Client: What is the starting design, and how does it sit on its target?

Consultant: It is an antibody Fv against a DUF1918 domain-containing protein from an unclassified Streptomyces. All structures and binding effects here are computed estimates, untested by experiment.

Target: MTVIKIGDRVQGPYVLGVVTDVDPDDSHMPYYVQWDGNDYGLWVREGSVRPIAVAAPSDREALVARAKELLADTHHTGADVVAMAAFLAGEPGPASS

Starting design: VH: QVQLQQSGPELVKPGASVKMSCKASGYTFTDFPIGWVKQRTGQGLEWIGEIIPLNDEAYYNEKFKDKATLTADKSSNTAYMQLSSLTSEDSAVYFCARDLPGQKTIFAYWGQGTTVTVSS VL: DIELTQSPASLSASVGETVTITCRASGNIKNKLAWYQQKQGKSPQLLVYKASNLADGVPSRFSGSGSGTQYSLKINSLQPEDFGSYYCQHNLNSAPVTFGGGTKLEIK

Computed backbone of the complex, before any changes:
Amino acid sequence: MTVIKIGDRVQGPYVLGVVTDVDPDDSHMPYYVQWDGNDYGLWVREGSVRPIAVAAPSDREALVARAKELLADTHHTGADVVAMAAFLAGEPGPASS
Amino acid sequence: QVQLQQSGPELVKPGASVKMSCKASGYTFTDFPIGWVKQRTGQGLEWIGEIIPLNDEAYYNEKFKDKATLTADKSSNTAYMQLSSLTSEDSAVYFCARDLPGQKTIFAYWGQGTTVTVSS
Amino acid sequence: DIELTQSPASLSASVGETVTITCRASGNIKNKLAWYQQKQGKSPQLLVYKASNLADGVPSRFSGSGSGTQYSLKINSLQPEDFGSYYCQHNLNSAPVTFGGGTKLEIK
């Protein structure tokens, strides 16, 4: 069983997020998840989120294909595809200028 | 600008049920749980439970799990609490409340309260 | 479950005095303590969270302190609008949270 930690990507009911804090003393709401696109996060129950699997480097082709699917109906660049694939792999995104 | 507007007072008979509402405005409803707190006249505060509108999960104080039912309607930004099998012990003011950002179960915003009177 | 014991249960003081209300926890709550003020007929209002952080808009004459099992709310230079009841609340485990029994502050 994968233990959820600070820095993990997680799938919520409607959106993705990053775990940015953990409270080891609270069994009810142990994880603070910063949701993508929101101003702030939410303390959640363990069962309300599931970790997104961190892909091995050899799986990056599948992640790029998935990133292309997620971006298909948007205006995007090749750099956006790479950033999305890194996001799906659980890696930090490239720094923006 | 965060506001929680609760429904009006209820006068009910023993054995009946009552459903009260808490309409949220001034923030994104699915970003925060709504907590519920009971206060009997001249008494302290008791936490009843919370509803998480994002995923419709409710969590209850064991004392109230057979008394209260918490729900939320995302389309109307409204949380509800139903109390069943009412007795005189249920006569109280019931508050809804929302958390301070970044905290949990620290109530920064409160509704005005709904008074329930159970008369025999 | 953590129990919170407030003292005193009631307190009378004059405008301009300094008062201290205490909250004792049955176990270490690691500064996960809030204070609320409730005026007669009104909703509670958050004063302090994390034992010592003032909520937005709370006058600086209010201060929270403590650690472990012992916590206090201090009100310097008491004002007429400070009349009401005060409750501590822990959120060590956010379900269930519990409140102290309250302290009624009456102004002479």
């Amino acid at each position: 069983m994968t233990v959820i930690k600070i820095g993990d990507r997680v799938q919520g009911p409607y959106v993705l997020g990053v775990v940015t804090d953990v409270d080891p003393d609270d069994s009810h709401m142990p994880y603070y998840v910063q949701w993508d696109g929101n101003d702030y996060g939410l303390w959640v129950r363990e069962g309300s989120v599931r970790p997104i699997a961190v892909a091995a480097p050899s799986d990056r082709e599948a992640l790029v294909a998935r990133a292309k699917e997620l971006l298909a109906d948007t205006h995007h660049t090749g750099a956006d595809v790479v950033a999305m694939a890194a996001f799906l792999a659980g890696e930090p995104g490239p720094a923006s200028s | 600008q965060v506001q929680l507007q609760q429904s009006g007072p209820e006068l009910v008979k023993p054995g009946a049920s009552v459903k009260m509402s808490c309409k949220a405005s001034g923030y994104t409803f699915t970003d925060f749980p709504i907590g519920w707190v009971k206060q009997r006249t001249g008494q302290g505060l008791e936490w009843i439970g919370e509803i998480i509108p994002l995923n419709d999960e409710a969590y209850y104080n064991e004392k109230f799990k057979d008394k209260a039912t918490l729900t939320a309607d995302k389309s109307s930004n409204t949380a509800y609490m139903q109390l069943s099998s009412l007795t005189s012990e249920d006569s109280a003011v019931y508050f809804c409340a929302r958390d301070l950002p970044g905290q949990k179960t620290i109530f920064a915003y409160w509704g005005q309260g709904t008074t329930v009177t159970v008369s025999s | 479950d953590i129990e919170l014991t407030q003292s005193p249960a009631s307190l009378s003081a004059s405008v301009g005095e300094t008062v201290t209300i205490t909250c004792r926890a049955s176990g270490n709550i690691k500064n996960k303590l809030a204070w609320y003020q409730q005026k007669q007929g009104k909703s509670p209002q958050l004063l302090v969270y994390k034992a010592s952080n003032l909520a937005d808009g709370v006058p600086s004459r209010f201060s929270g302190s403590g650690s472990g099992t012992q916590y206090s709310l201090k009100i310097n230079s008491l004002q007429p609008e400070d009349f009401g009841s005060y409750y501590c609340q822990h959120n060590l485990n956010s379900a269930p949270v519990t409140f102290g029994g309250g302290t009624k502050l009456e102004i002479k």

Numbering is sequential along each chain. VH K104, VL K30 and VL K32 form salt bridges with the target's acidic loop around D23, D25 and D26. VH CDR-H1 and CDR-H2 lie against target P13, W35, Y40 and L42, and the VH G102 backbone hydrogen-bonds to target W43.

Client: How would the first trial, VH L54Y and Y59R with VL L92E and S94N, change engagement with the target?

Consultant: It sharply weakens predicted engagement. In the baseline, VH L54 rests on target W35 and VH Y59 on target H28, while VL L92 and S94 meet target D25 and D26. The variant has no reliable pose, though a glutamate beside that acidic loop might be repelled.

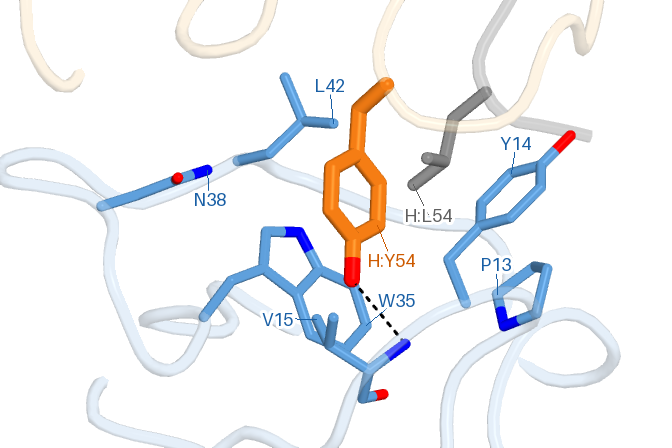
VH L54Y near target P13, W35 and L42, with the old side chain gray, the new one orange and target residues blue. Only one of the repeated predictions is pictured each time, with dashes for its possible hydrogen bonds; the description keeps to bonds found in a majority of the models.

Client: Rank VH P33D and N55V with VL K30H and K32R against the baseline.

Consultant: The baseline is predicted to bind far more strongly. The variant's placement is uncertain, but mostly neutral histidine could forfeit VL K30's salt bridge to target D25, and VH D33 would put a charge beside hydrophobic target L42.

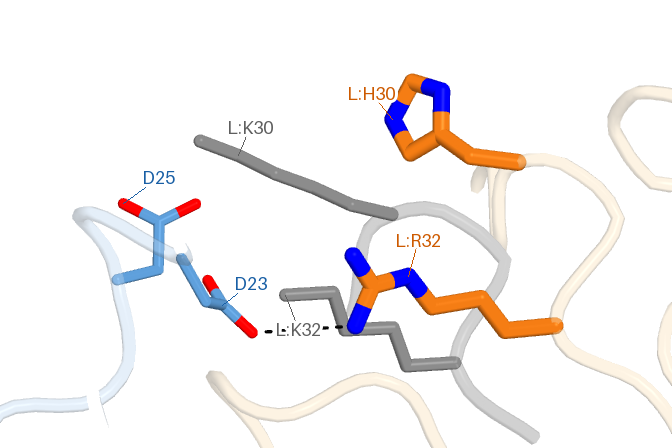
VL K32R and K30H beside target D23 and D25.

Client: Summarise the binding consequence of VH D31R, I52L and G102A with VL A95Q.

Consultant: Reduced binding, by prediction. At stake are VH D31's hydrogen bond to target N38, VH G102's to target W43, and VL A95's contact with target H28. Without a dependable pose, I cannot say which suffers.

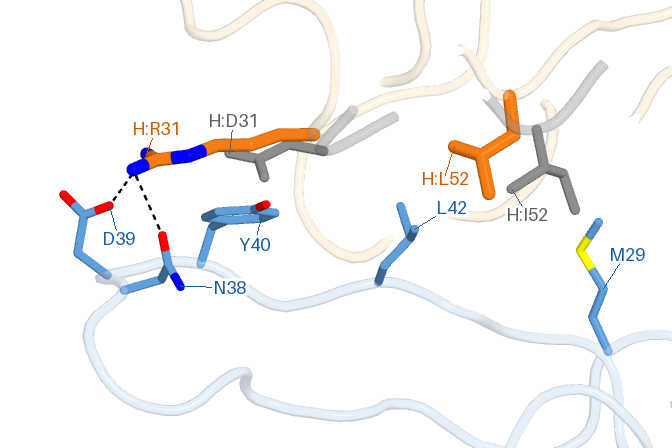
VH D31R and I52L with target M29, N38, Y40 and L42.

Client: Do VH Y59E and G102L with VL K30R reduce binding?

Consultant: Yes, the predicted drop is large, and no clear pose emerges. Arginine keeps the charge facing target D25, whereas glutamate removes the VH ring lying against target H28, one possible cost.

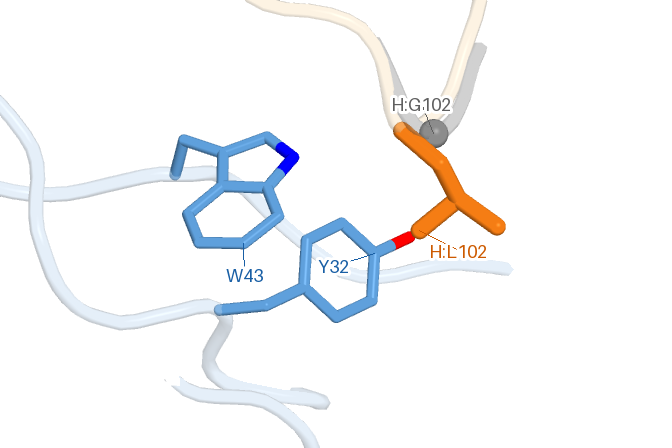
VH G102L, overlaid on the baseline pose, near target Y32 and W43.

Client: How would VH D31T and Y59N with VL S94A change engagement?

Consultant: They are expected to weaken it. The new contacts are unresolved, but alanine lacks the hydroxyl VL S94 offers target D26, and the VH mutations alter the partners of target N38 and H28.

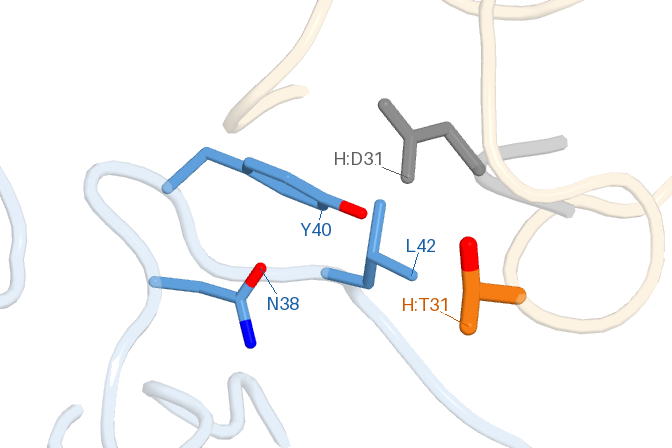
VH D31T near target N38, Y40 and L42.

Client: Which binds more strongly, the baseline or VH E50Y, L54Q, N55K and E57K?

Consultant: The baseline, in the predictions. The variant has no trustworthy pose. Glutamine and lysine may suit the nonpolar surface of target W35 and P13 poorly, and VH E57's hydrogen bond to target S48 is also at risk.

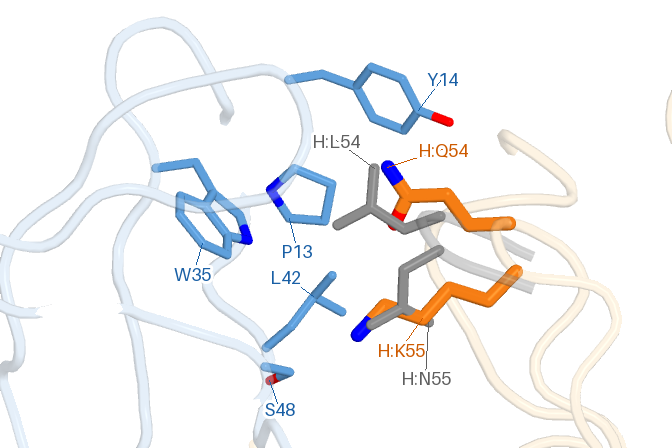
VH L54Q and N55K near target P13, W35 and S48.

Client: What is the binding consequence of VH K104Q with VL S94V and A95P?

Consultant: Greatly reduced predicted binding. VH K104 bridges target D23 and D26 while lying along target M29 and W43. Neutral glutamine cannot form salt bridges, and valine removes the VL hydroxyl near target D26. Both are plausible causes, though the pose is undetermined.

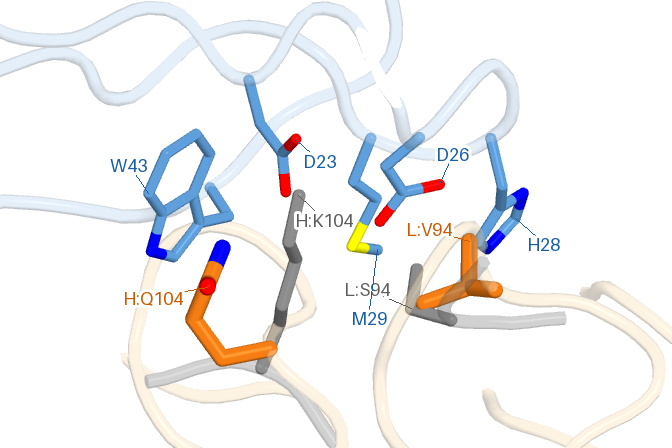
VH K104Q and VL S94V, overlaid on the baseline pose, with target D23, D26, M29 and W43.

Client: Do VH P33Y, N55F and G102K reduce binding?

Consultant: No, they increase predicted binding, and this becomes the baseline. VH Y33 keeps proline's contact with target L42, adds target M29 and hydrogen-bonds to the target W43 backbone. VH F55 extends from target P13 onto W35 and V44. VH K102 keeps its backbone bond and leans on target Y32, so that position has room for more than glycine. Better coverage of nonpolar surface probably helps, but the mutations share the credit.

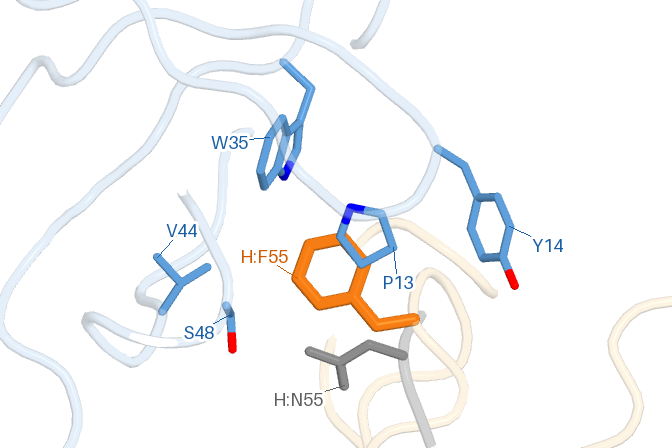
VH N55F among target P13, W35 and V44.

Client: How would VH D31S, Y33L and Y59F change engagement?

Consultant: They weaken it in the model. VH S31 loses the hydrogen bond to target N38. VH L33 only grazes target L42, giving up target M29 and the bond to W43. VH F59 keeps tyrosine's contacts with target H28 and R45, so the other mutations seem likelier causes.

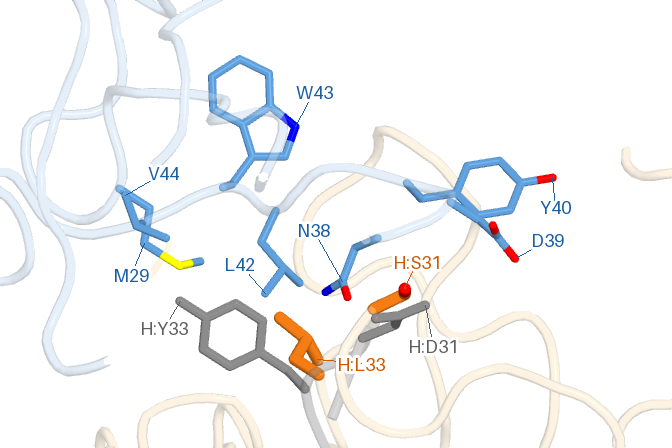
VH D31S and Y33L with target M29, N38, L42 and W43.

Client: Rank VH F55W with VL L92K against the baseline.

Consultant: Their predicted binding looks equivalent, so the baseline stays. VH W55 keeps phenylalanine's contacts and adds target Y14. VL K92 hydrogen-bonds to the backbone of target D25, which leucine only brushes. The extra contacts bring no evident gain.

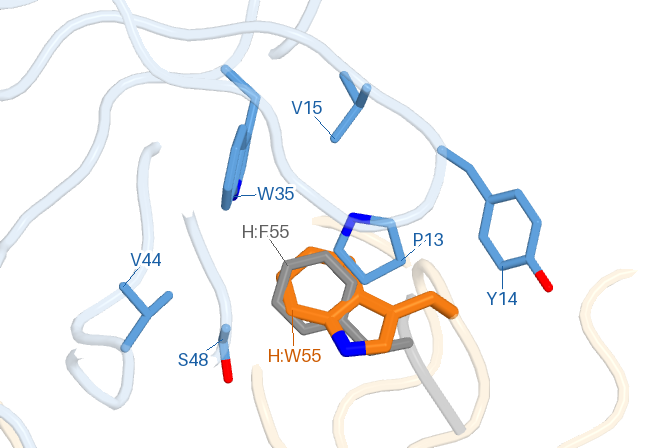
VH F55W near target P13, Y14, W35 and V44.

Client: Summarise the effect of VH D31E, I52K and Y59F with VL N93Y.

Consultant: Enhanced predicted binding, and all are carried forward. The longer VH E31 lies against target N38 and hydrogen-bonds to the target D39 backbone. VH K52 trades contact with target L42 for a hydrogen bond to target H28, despite sitting near positive target R45. VH F59 stays on H28, and VL Y93 spreads over target D26, H28 and M29, where asparagine makes little contact. Together these apparently outweigh the lost bonds from VL S94 to target D26.

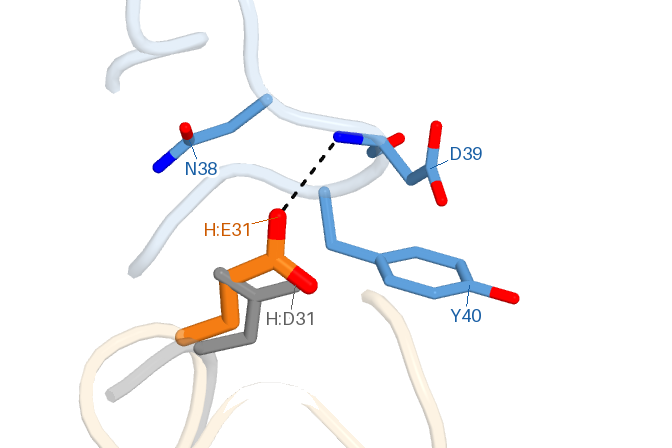
VH D31E beside target N38, D39 and Y40.

Client: Does VH P53I with VL A55M reduce binding?

Consultant: No, predicted binding rises, making this the baseline. Neither position contacts the target consistently, before or after. Elsewhere, VL S94 regains a hydrogen bond to target D26, VL A95 returns to target H28, and VH K104 shifts its packing from target M29 to D23. The loops may settle differently, but direct contacts do not explain the gain.

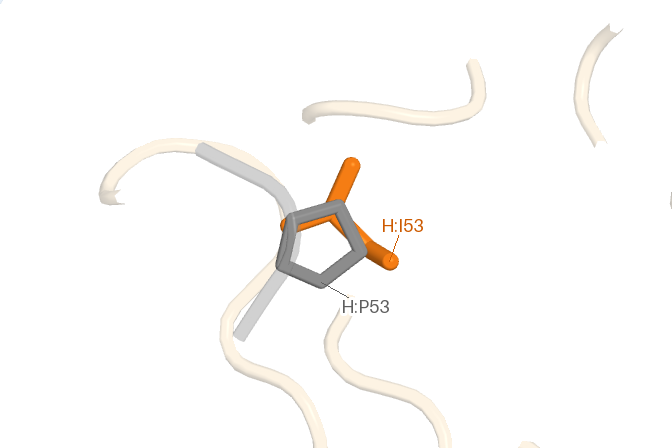
VH P53I, with no target residue near enough to draw.

Client: How would VH F55L with VL L92V change engagement?

Consultant: Predicted engagement is much weaker. VH L55 still meets target P13, W35 and V44 but loses S48, and VH K52's bond to target H28 disappears. VL position 92 stays marginal. An aromatic ring may fill the patch better, though these modest changes hardly explain so large a drop.

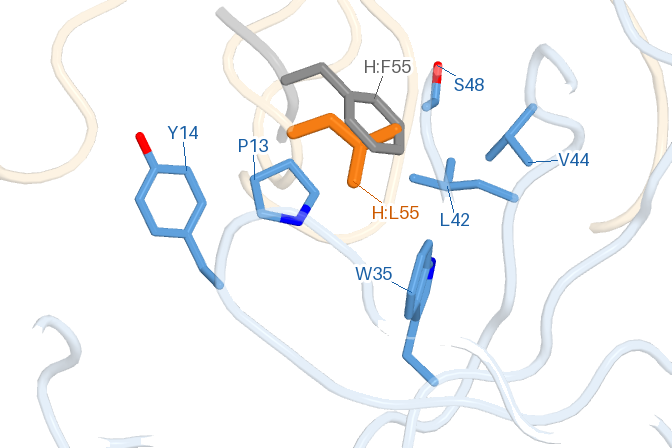
VH F55L near target P13, W35, V44 and S48.

Client: Rank VH T30I and K52V against the baseline.

Consultant: The baseline appears far stronger in the model. Either residue at VH position 30 merely skims target L42. VH V52 cannot hydrogen-bond to target H28, and the contacts from VH K104 to target D23 and VL Y93 to target D25 loosen. Losing the lysine's bond may matter more than relieving its repulsion from target R45.

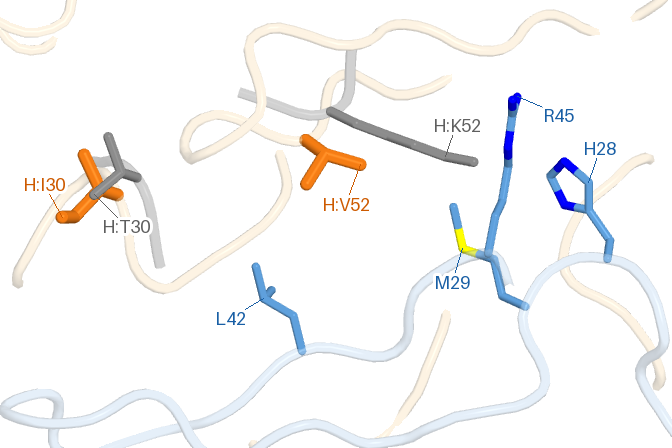
VH K52V and T30I with target H28, M29, L42 and R45.

Client: What is the binding consequence of VH Y33R with VL L92I and Y93D?

Consultant: Sharply reduced predicted binding. VH R33 keeps target M29 but loses L42 and the bond to W43. VL I92 gains contact with target D25, while VL D93 gives it up and brings negative charge near target D26, probably unfavorably. VH K52's bond to target H28 also goes.

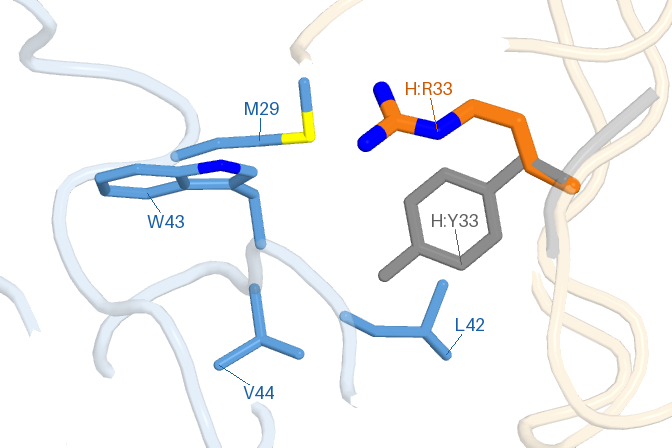
VH Y33R near target M29, L42 and W43.

Client: Which design is best overall?

Consultant: The one carrying VH D31E, P33Y, I52K, P53I, N55F, Y59F and G102K with VL A55M and N93Y. It has a confidently modelled interface and far better predicted binding than the start.

Final design: VH: QVQLQQSGPELVKPGASVKMSCKASGYTFTEFYIGWVKQRTGQGLEWIGEIKILFDEAFYNEKFKDKATLTADKSSNTAYMQLSSLTSEDSAVYFCARDLPKQKTIFAYWGQGTTVTVSS VL: DIELTQSPASLSASVGETVTITCRASGNIKNKLAWYQQKQGKSPQLLVYKASNLMDGVPSRFSGSGSGTQYSLKINSLQPEDFGSYYCQHNLYSAPVTFGGGTKLEIK

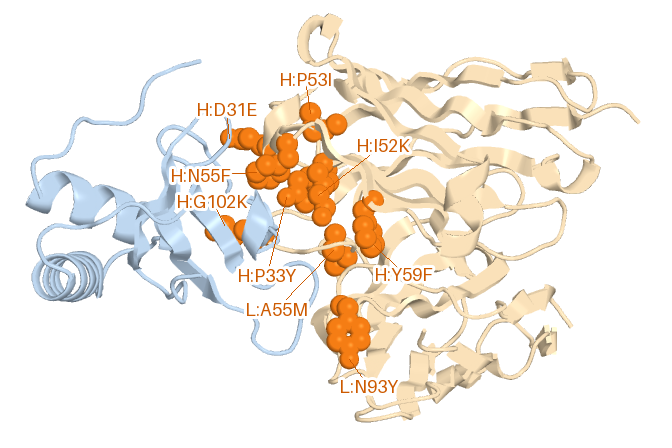
The final complex, with the target pale blue, the binder pale orange and side chains differing from the start as orange spheres.

Client: What does this target want from a binder?

Consultant: The predictions favor positive charge at VH 104, VL 30 and VL 32 against target D23, D25 and D26, with a hydroxyl at VL 94. They favor tyrosine at VH 33 for target M29, L42 and W43, and leucine at VH 54 beside an aromatic at VH 55 for target P13, W35 and V44. Around target H28, they favor a lysine donor at VH 52 and a ring at VH 59. VH E31 and K102 supply hydrogen bonds to the target backbone.

They disfavor acidic residues facing the acidic loop, neutralizing VH K104, and giving up the rings at VH 33 and 55. Because mutations come in groups, each single-position preference remains an inference.